The surface covered by the binder ran from the target's N-terminal residues, across neighboring strands, to a helical stretch near its C-terminus. It was largely nonpolar, with charged side chains scattered through it. The target was a bacterial hydrogenase formation chaperone of the HypC/HybG/HupF family, and the binder was a helical miniprotein of 68 residues.

Here was the target: MCLAIPAKIAQLDGDGMATVDILGVTRSVSIDLTPQAGVGDFVLVHAGFAIEVVDPDYAQETIDLIKEFPDLAGDELPAATA

And here was the starting binder: SEEVKEIAREAVREVLGSGSPTDPREAVAQVREYIEERVPDDPELRRRAIRLATSVVLTIFFLRAERQ

Structure prediction before any mutation:
Amino acid sequence: MCLAIPAKIAQLDGDGMATVDILGVTRSVSIDLTPQAGVGDFVLVHAGFAIEVVDPDYAQETIDLIKEFPDLAGDELPAATA
Amino acid sequence: SEEVKEIAREAVREVLGSGSPTDPREAVAQVREYIEERVPDDPELRRRAIRLATSVVLTIFFLRAERQ
Repeated sequence: MCLAIPAKIAQLDGDGMATVDILGVTRSVSIDLTPQAGVGDFVLVHAGFAIEVVDPDYAQETIDLIKEFPDLAGDELPAATA
Repeated sequence: SEEVKEIAREAVREVLGSGSPTDPREAVAQVREYIEERVPDDPELRRRAIRLATSVVLTIFFLRAERQ
């Protein structure tokens, strides 16, 4: 089973690398498989690679539902401090 | 999609509450089984709820790993 999570591209770092934001946690991922991806796009991340550009509405549904479980996901959610 | 969200919410709460699996693959399997039992006669609703619940579970496990 493919274990992929949605992440937002925060910046392009050159050399096929991008910094993504996963609910306040940043990670460096390769965009070699999704070269069309740009800042602000949502991508599915698996094993350090962006593997697919995804619909922002789908990614936002995931984020919104995670925010309903703050004790399970921790306190670093974008709106968790409210 | 309100119904999709409600089903996914229940599945996530049930599986990741007390006694949560430590392996994200097991947690994904459990939310799938939970939803399949609840939505046997609506394949599209079931598929959308499983996809959303799976996405939520995988992201929660990622965040948990970052805090350890």

Every structure, and every verdict on whether binding rose, fell or held steady, was computed rather than measured. Each candidate was made by editing the running best, initially the starting binder.

We began with Val12→Leu and Arg32→Ile, and the prediction was that the target would find this an essentially unchanged partner. In the binder's first helix, Leu12 kept valine's contact with target Phe69 and also reached Leu65. In the second helix, Ile32 gave up arginine's contact with target Met1. Gains and losses may have cancelled, or mattered little, and neither edit was kept.

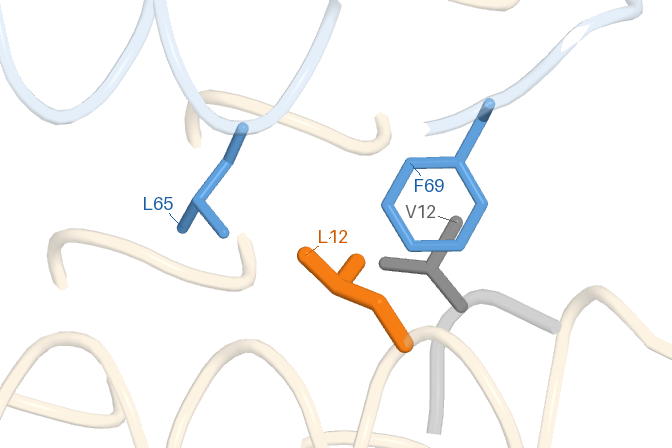
Val12→Leu is shown near target Leu65 and Phe69, with the old side chain gray, the new one orange and target residues blue. Dashes in these pictures mark polar contacts in a single prediction; the text goes by what most predictions agree on, which may be fewer bonds.

Thr22→Pro appeared inconsequential for predicted binding. This position lay in a binder loop, where neither threonine nor proline made lasting contact with the target. Proline can stiffen a loop, but no benefit showed, and the starting binder remained the running best.

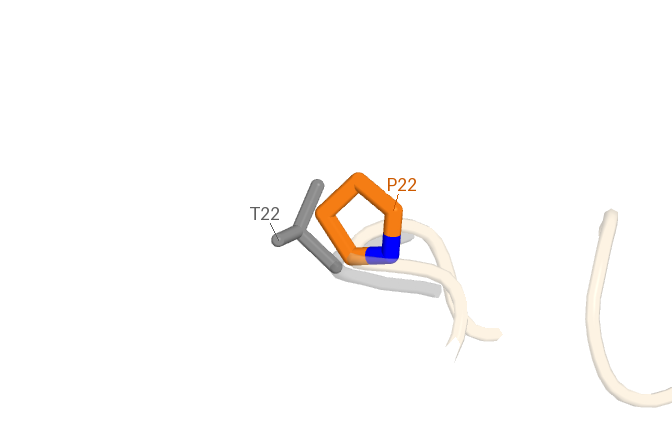
Thr22→Pro is shown, with no target residue near enough to draw.

Leu52→Phe with Leu63→Val rendered the binder less potent in predicted binding. Both sat in its third helix. Leu52 had rested against target Glu61, Thr62 and Leu65, whereas phenylalanine kept only Glu61. The shorter Val63 held target Leu23 and Val25 but lost Ala73, and binder Ser55 lost its hydrogen bond to target Thr62. Either edit could have spoiled the fit, and both were dropped.

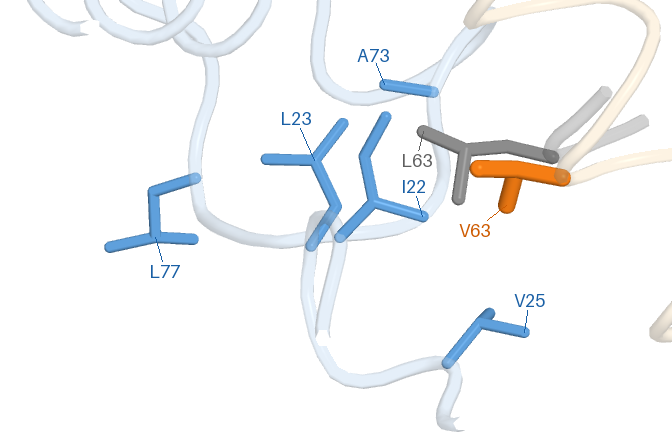
Leu63→Val is shown among target Ile22, Leu23, Val25, Ala73 and Leu77.

Introducing Leu63→Trp alone was predicted to lower binding. Tryptophan retained target Leu23 and Val25 but exchanged Ala73 for Leu77, while binder Ile60 lost touch with target Ile66. The large ring may have disturbed the packing around it, and leucine stayed.

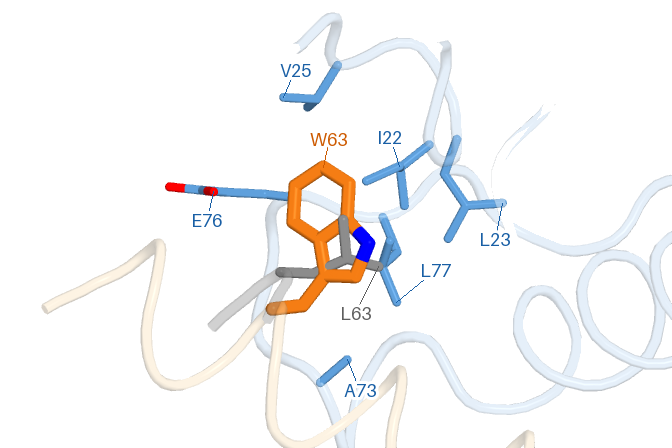
Leu63→Trp is shown with target Ile22, Leu23, Val25, Ala73, Glu76 and Leu77.

Arg32→Trp, placed in the running best, left computed binding about where it was. Like isoleucine earlier, tryptophan lost the contact with target Met1, which suggested that this contact contributed little. The edit was not carried forward.

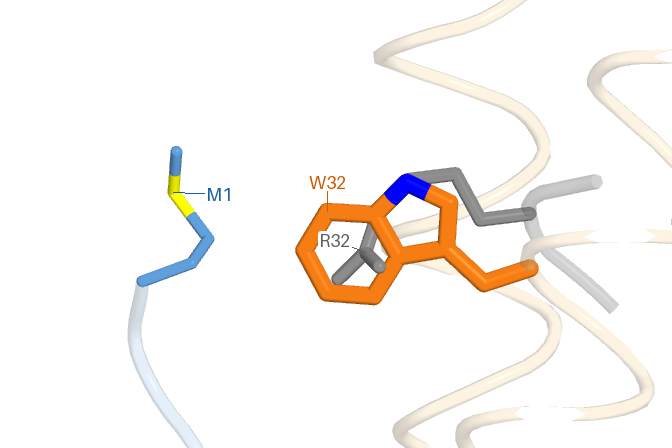
Arg32→Trp is shown with target Met1.

Let's talk about Lys5→Arg, Leu52→Gln and Leu58→Thr. Together they helped predicted binding. Binder Gln52 kept target Leu65, exchanged Glu61 for Tyr58, and hydrogen-bonded to Thr62, which leucine's side chain could not do. Binder Ser55 and Val56 meanwhile let go of that threonine. Binder Thr58 kept target Leu3 and added Ile5, while Arg5, in the first helix, only grazed the target, much as lysine had. Binder Arg51 also gained a salt bridge to target Glu52. A polar partner for the target's hydroxyl was a plausible advantage, but no edit was tested alone. All three entered the running best.

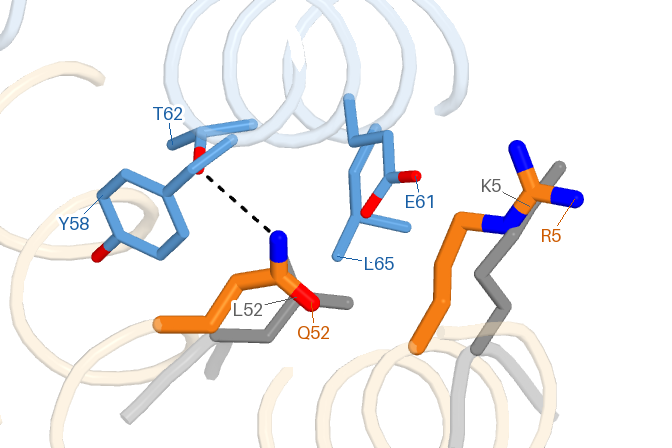
Leu52→Gln and Lys5→Arg are shown with target Tyr58, Glu61, Thr62 and Leu65.

With Leu63→Gln built in, the target was expected to find the binder a looser partner. Glutamine touched target Leu23 and Ala73 just as leucine did, so the contacts alone did not explain the decline. Perhaps its amide gave up water for a nonpolar patch that offered no hydrogen bond in return. Leucine was retained.

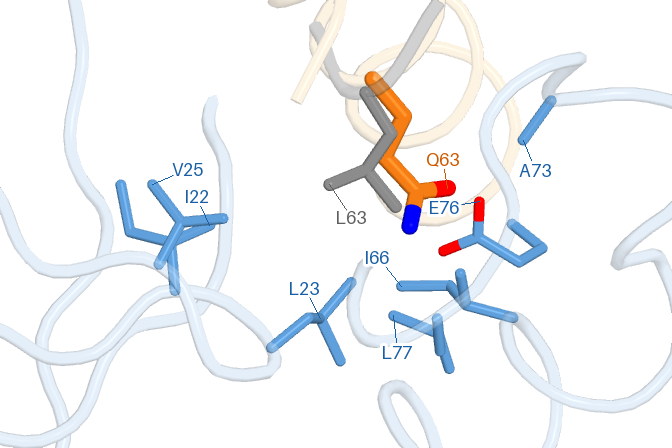
Leu63→Gln is shown amid target residues including Leu23, Val25, Ile66 and Ala73.

Gln52→Tyr with Val56→Pro appeared severely detrimental to predicted binding. Binder Tyr52 traded the hydrogen bond to target Thr62 for one to the backbone of Glu61, and binder Arg51 lost its salt bridge. Pro56 kept valine's contacts with target Leu65 and Ile66 and even added Thr62. Proline, however, lacks the backbone hydrogen a helix needs, so strain in the third helix was a likely cause, though tyrosine could have shared the blame. Both were discarded.

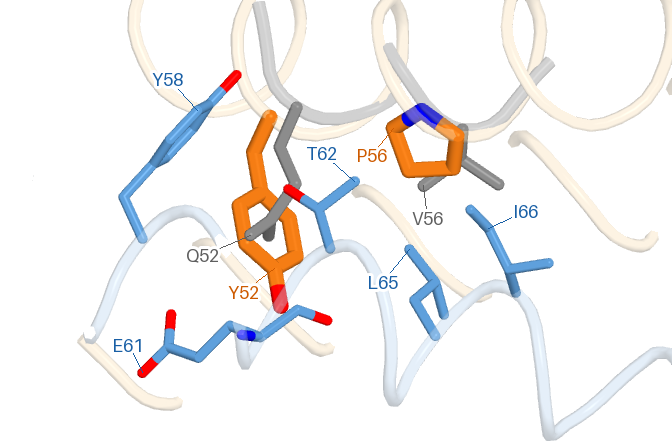
Gln52→Tyr and Val56→Pro are shown with target Tyr58, Glu61, Thr62, Leu65 and Ile66.

Ser1→Lys, Thr54→Tyr and Val56→Met made a candidate predicted to be far less potent than the running best. Lys1, at the binder's tip, lost a faint contact with target Glu61, and Tyr54, in the third helix, lost one with target Cys2. Met56 kept target Leu65 and Ile66 and added Phe69. These small changes hardly accounted for so large a fall, although the bigger side chains may have been hard to accommodate. None was kept.

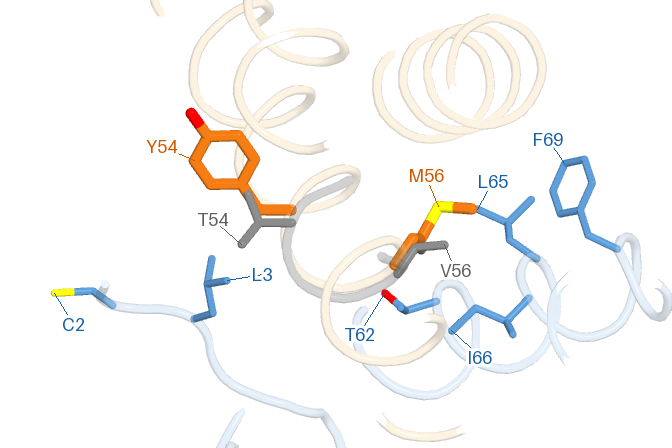
Val56→Met and Thr54→Tyr are shown with target Cys2, Leu3, Thr62, Leu65, Ile66 and Phe69.

Introducing Arg9→Ile and Leu63→Lys sharply lowered modelled binding. In the first helix, Ile9 still lay against target Leu65 and Glu68 and reached Phe69, but arginine's salt bridge to Glu68 was gone. Lys63 hydrogen-bonded to the backbone of target Leu23 while losing Ala73. Removing a paired charge and putting another on a nonpolar patch could both have been costly, and the pair was set aside.

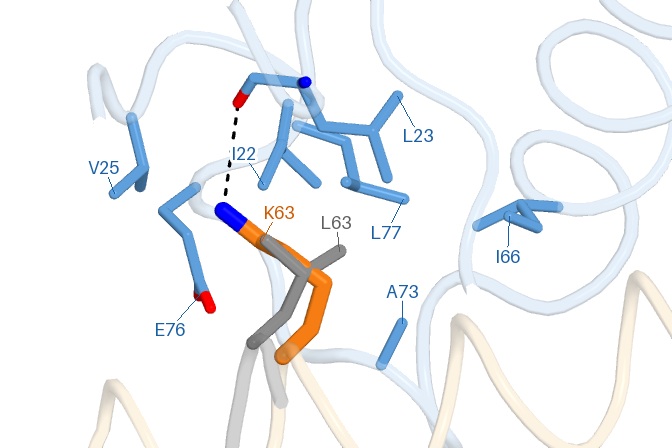
Leu63→Lys is shown amid target residues including Ile22, Leu23, Val25 and Ala73.

Thr59→Gly, placed in the running best, shifted predicted binding favorably. In the third helix, threonine had leaned on target Ile5 and Ile66, whereas glycine merely brushed those residues and Leu23. Thinner contacts did not explain a gain, and glycine usually destabilizes a helix. Possibly, removing a branched, polar side chain relieved crowding against this nonpolar surface. Gly59 was carried forward.

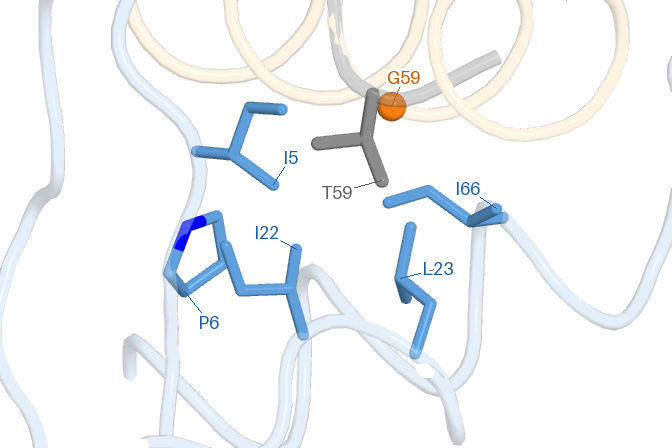
Thr59→Gly is shown with target Ile5, Pro6, Ile22, Leu23 and Ile66.

Now consider Ser1→His with Phe62→Lys. This pair hurt predicted binding badly. His1 skimmed target Glu61 just as serine had. In the third helix, Phe62 had spanned Ile5, Ile22 and Val25 on the target's strands, and lysine kept only Ile5. Losing that aromatic cover seemed the likelier cause, though it was not isolated, and the running best stood.

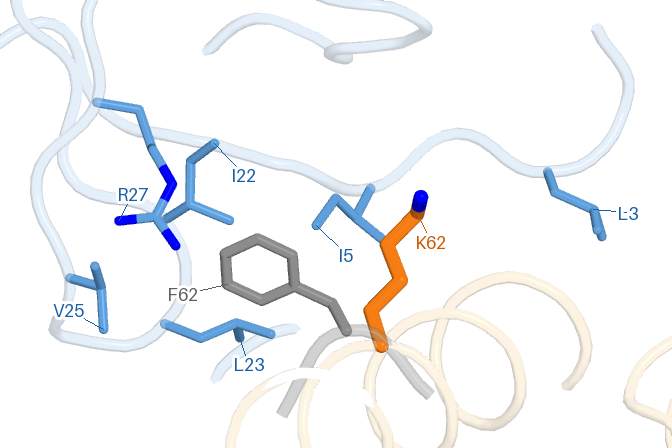
Phe62→Lys is shown with target Leu3, Ile5, Ile22, Leu23, Val25 and Arg27.

With Ser55→Leu and Arg67→Ala engineered into the third helix, the target was predicted to find a tighter partner. Ser55 had hydrogen-bonded to the backbone of target Ala4, whereas leucine nestled among target Ala4, Leu44, Tyr58 and Thr62. Ala67 gave up arginine's hydrogen bond to the backbone of target Ala73. Filling a largely nonpolar hollow may have outweighed the lost bonds, although the edits' separate effects were unknown. Both joined the running best.

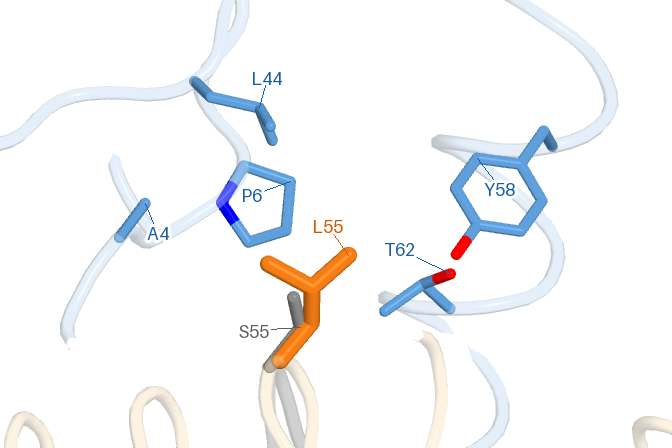
Ser55→Leu is shown with target Ala4, Pro6, Leu44, Tyr58 and Thr62.

Ala8→Ile with Pro24→Ala appeared beneficial to computed binding. In the first helix, Ile8 settled against target Leu65, which alanine had scarcely reached. In the second, Ala24 drew back from target Leu3, where proline had rested. Binder Arg5 also switched its salt bridge from target Glu68 to Glu61, and binder Arg9 picked up target Phe69. A better seated first helix was one possible explanation, but the credit belonged to the pair, and both were kept.

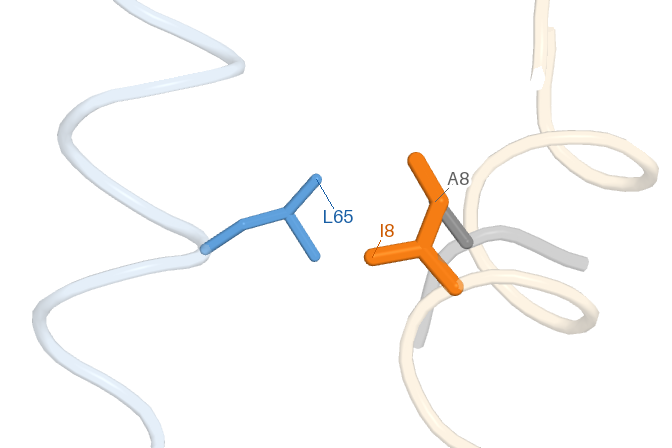
Ala8→Ile is shown beside target Leu65.

Ile60→Leu left the binder about as potent as the running best in predicted binding. From the third helix, leucine kept isoleucine's contacts with target Phe69, Leu72 and Ala73 and added Ile66. The patch seemed to accept either aliphatic shape, and isoleucine stayed.

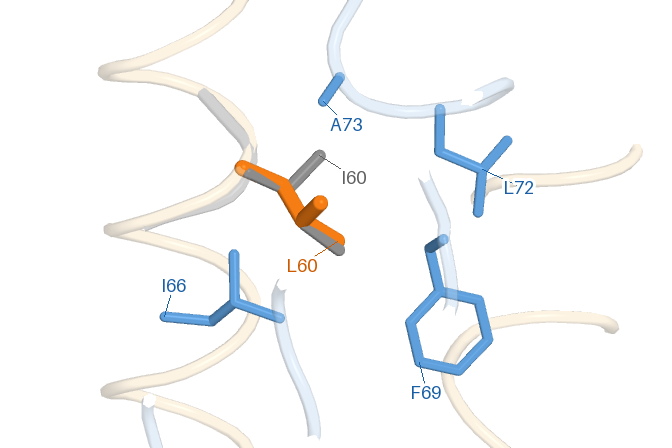
Ile60→Leu is shown with target Ile66, Phe69, Leu72 and Ala73.

Introducing Arg51→Trp and Ile60→Tyr was predicted to lower binding greatly. Arg51, in the third helix, had touched target Met1, formed a salt bridge with Glu52 and hydrogen-bonded to Tyr58, whereas tryptophan simply lay against Tyr58. Tyr60 kept isoleucine's partners and hydrogen-bonded to the backbone of target Leu72, but binder Arg64 lost its own bond there. Binder Arg9 and Leu63 also lost target Phe69 and Ala73, respectively. Both the missing polar links and the crowding from a larger ring may have contributed, and neither edit was kept.

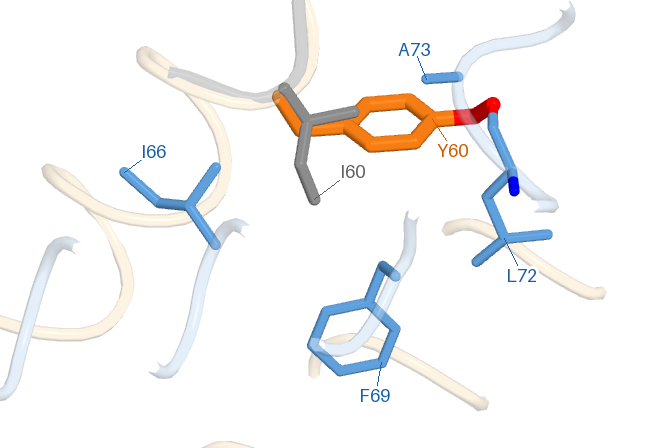
Ile60→Tyr is shown with target Ile66, Phe69, Leu72 and Ala73.

The best design overall therefore carried Lys5→Arg, Ala8→Ile, Pro24→Ala, Leu52→Gln, Ser55→Leu, Leu58→Thr, Thr59→Gly and Arg67→Ala. Its predicted binding was far better than the starting binder's, and its interface was modelled with confidence.

This was its sequence: SEEVREIIREAVREVLGSGSPTDAREAVAQVREYIEERVPDDPELRRRAIRQATLVVTGIFFLRAEAQ

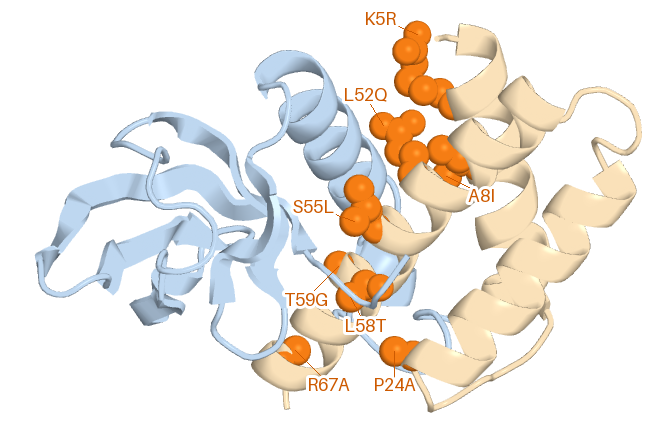
The whole final complex is shown with the target pale blue, the binder pale orange and the side chains that differ from the start as orange spheres.

So what did this target want? The predictions favored a nonpolar face on the binder's third helix. That meant leucine at 55 among target Ala4, Leu44 and Tyr58, compact valine at 56 against target Leu65 and Ile66, and isoleucine or leucine at 60 by target Phe69 and Leu72. It also meant phenylalanine at 62 across the target's strands and leucine at 63 between target Leu23 and Ala73, with glycine preferred to threonine at 59. On the first helix, the favored design set isoleucine at 8 against target Leu65.

Around that core, the predictions favored matched polar partners. Binder Arg5, Arg9 and Arg51 paired with target Glu61, Glu68 and Glu52, respectively, and binder Gln52 hydrogen-bonded to target Thr62. Binder positions 22 and 32 seemed indifferent to what was tried.

The clearest things to avoid were a bulky ring or a polar side chain at binder position 63. With less certainty, because the edits came in combinations, the predictions also argued against proline or methionine at 56, lysine at 62, aromatic rings at 52, 54 or 60, and giving up the arginines at 9 and 51.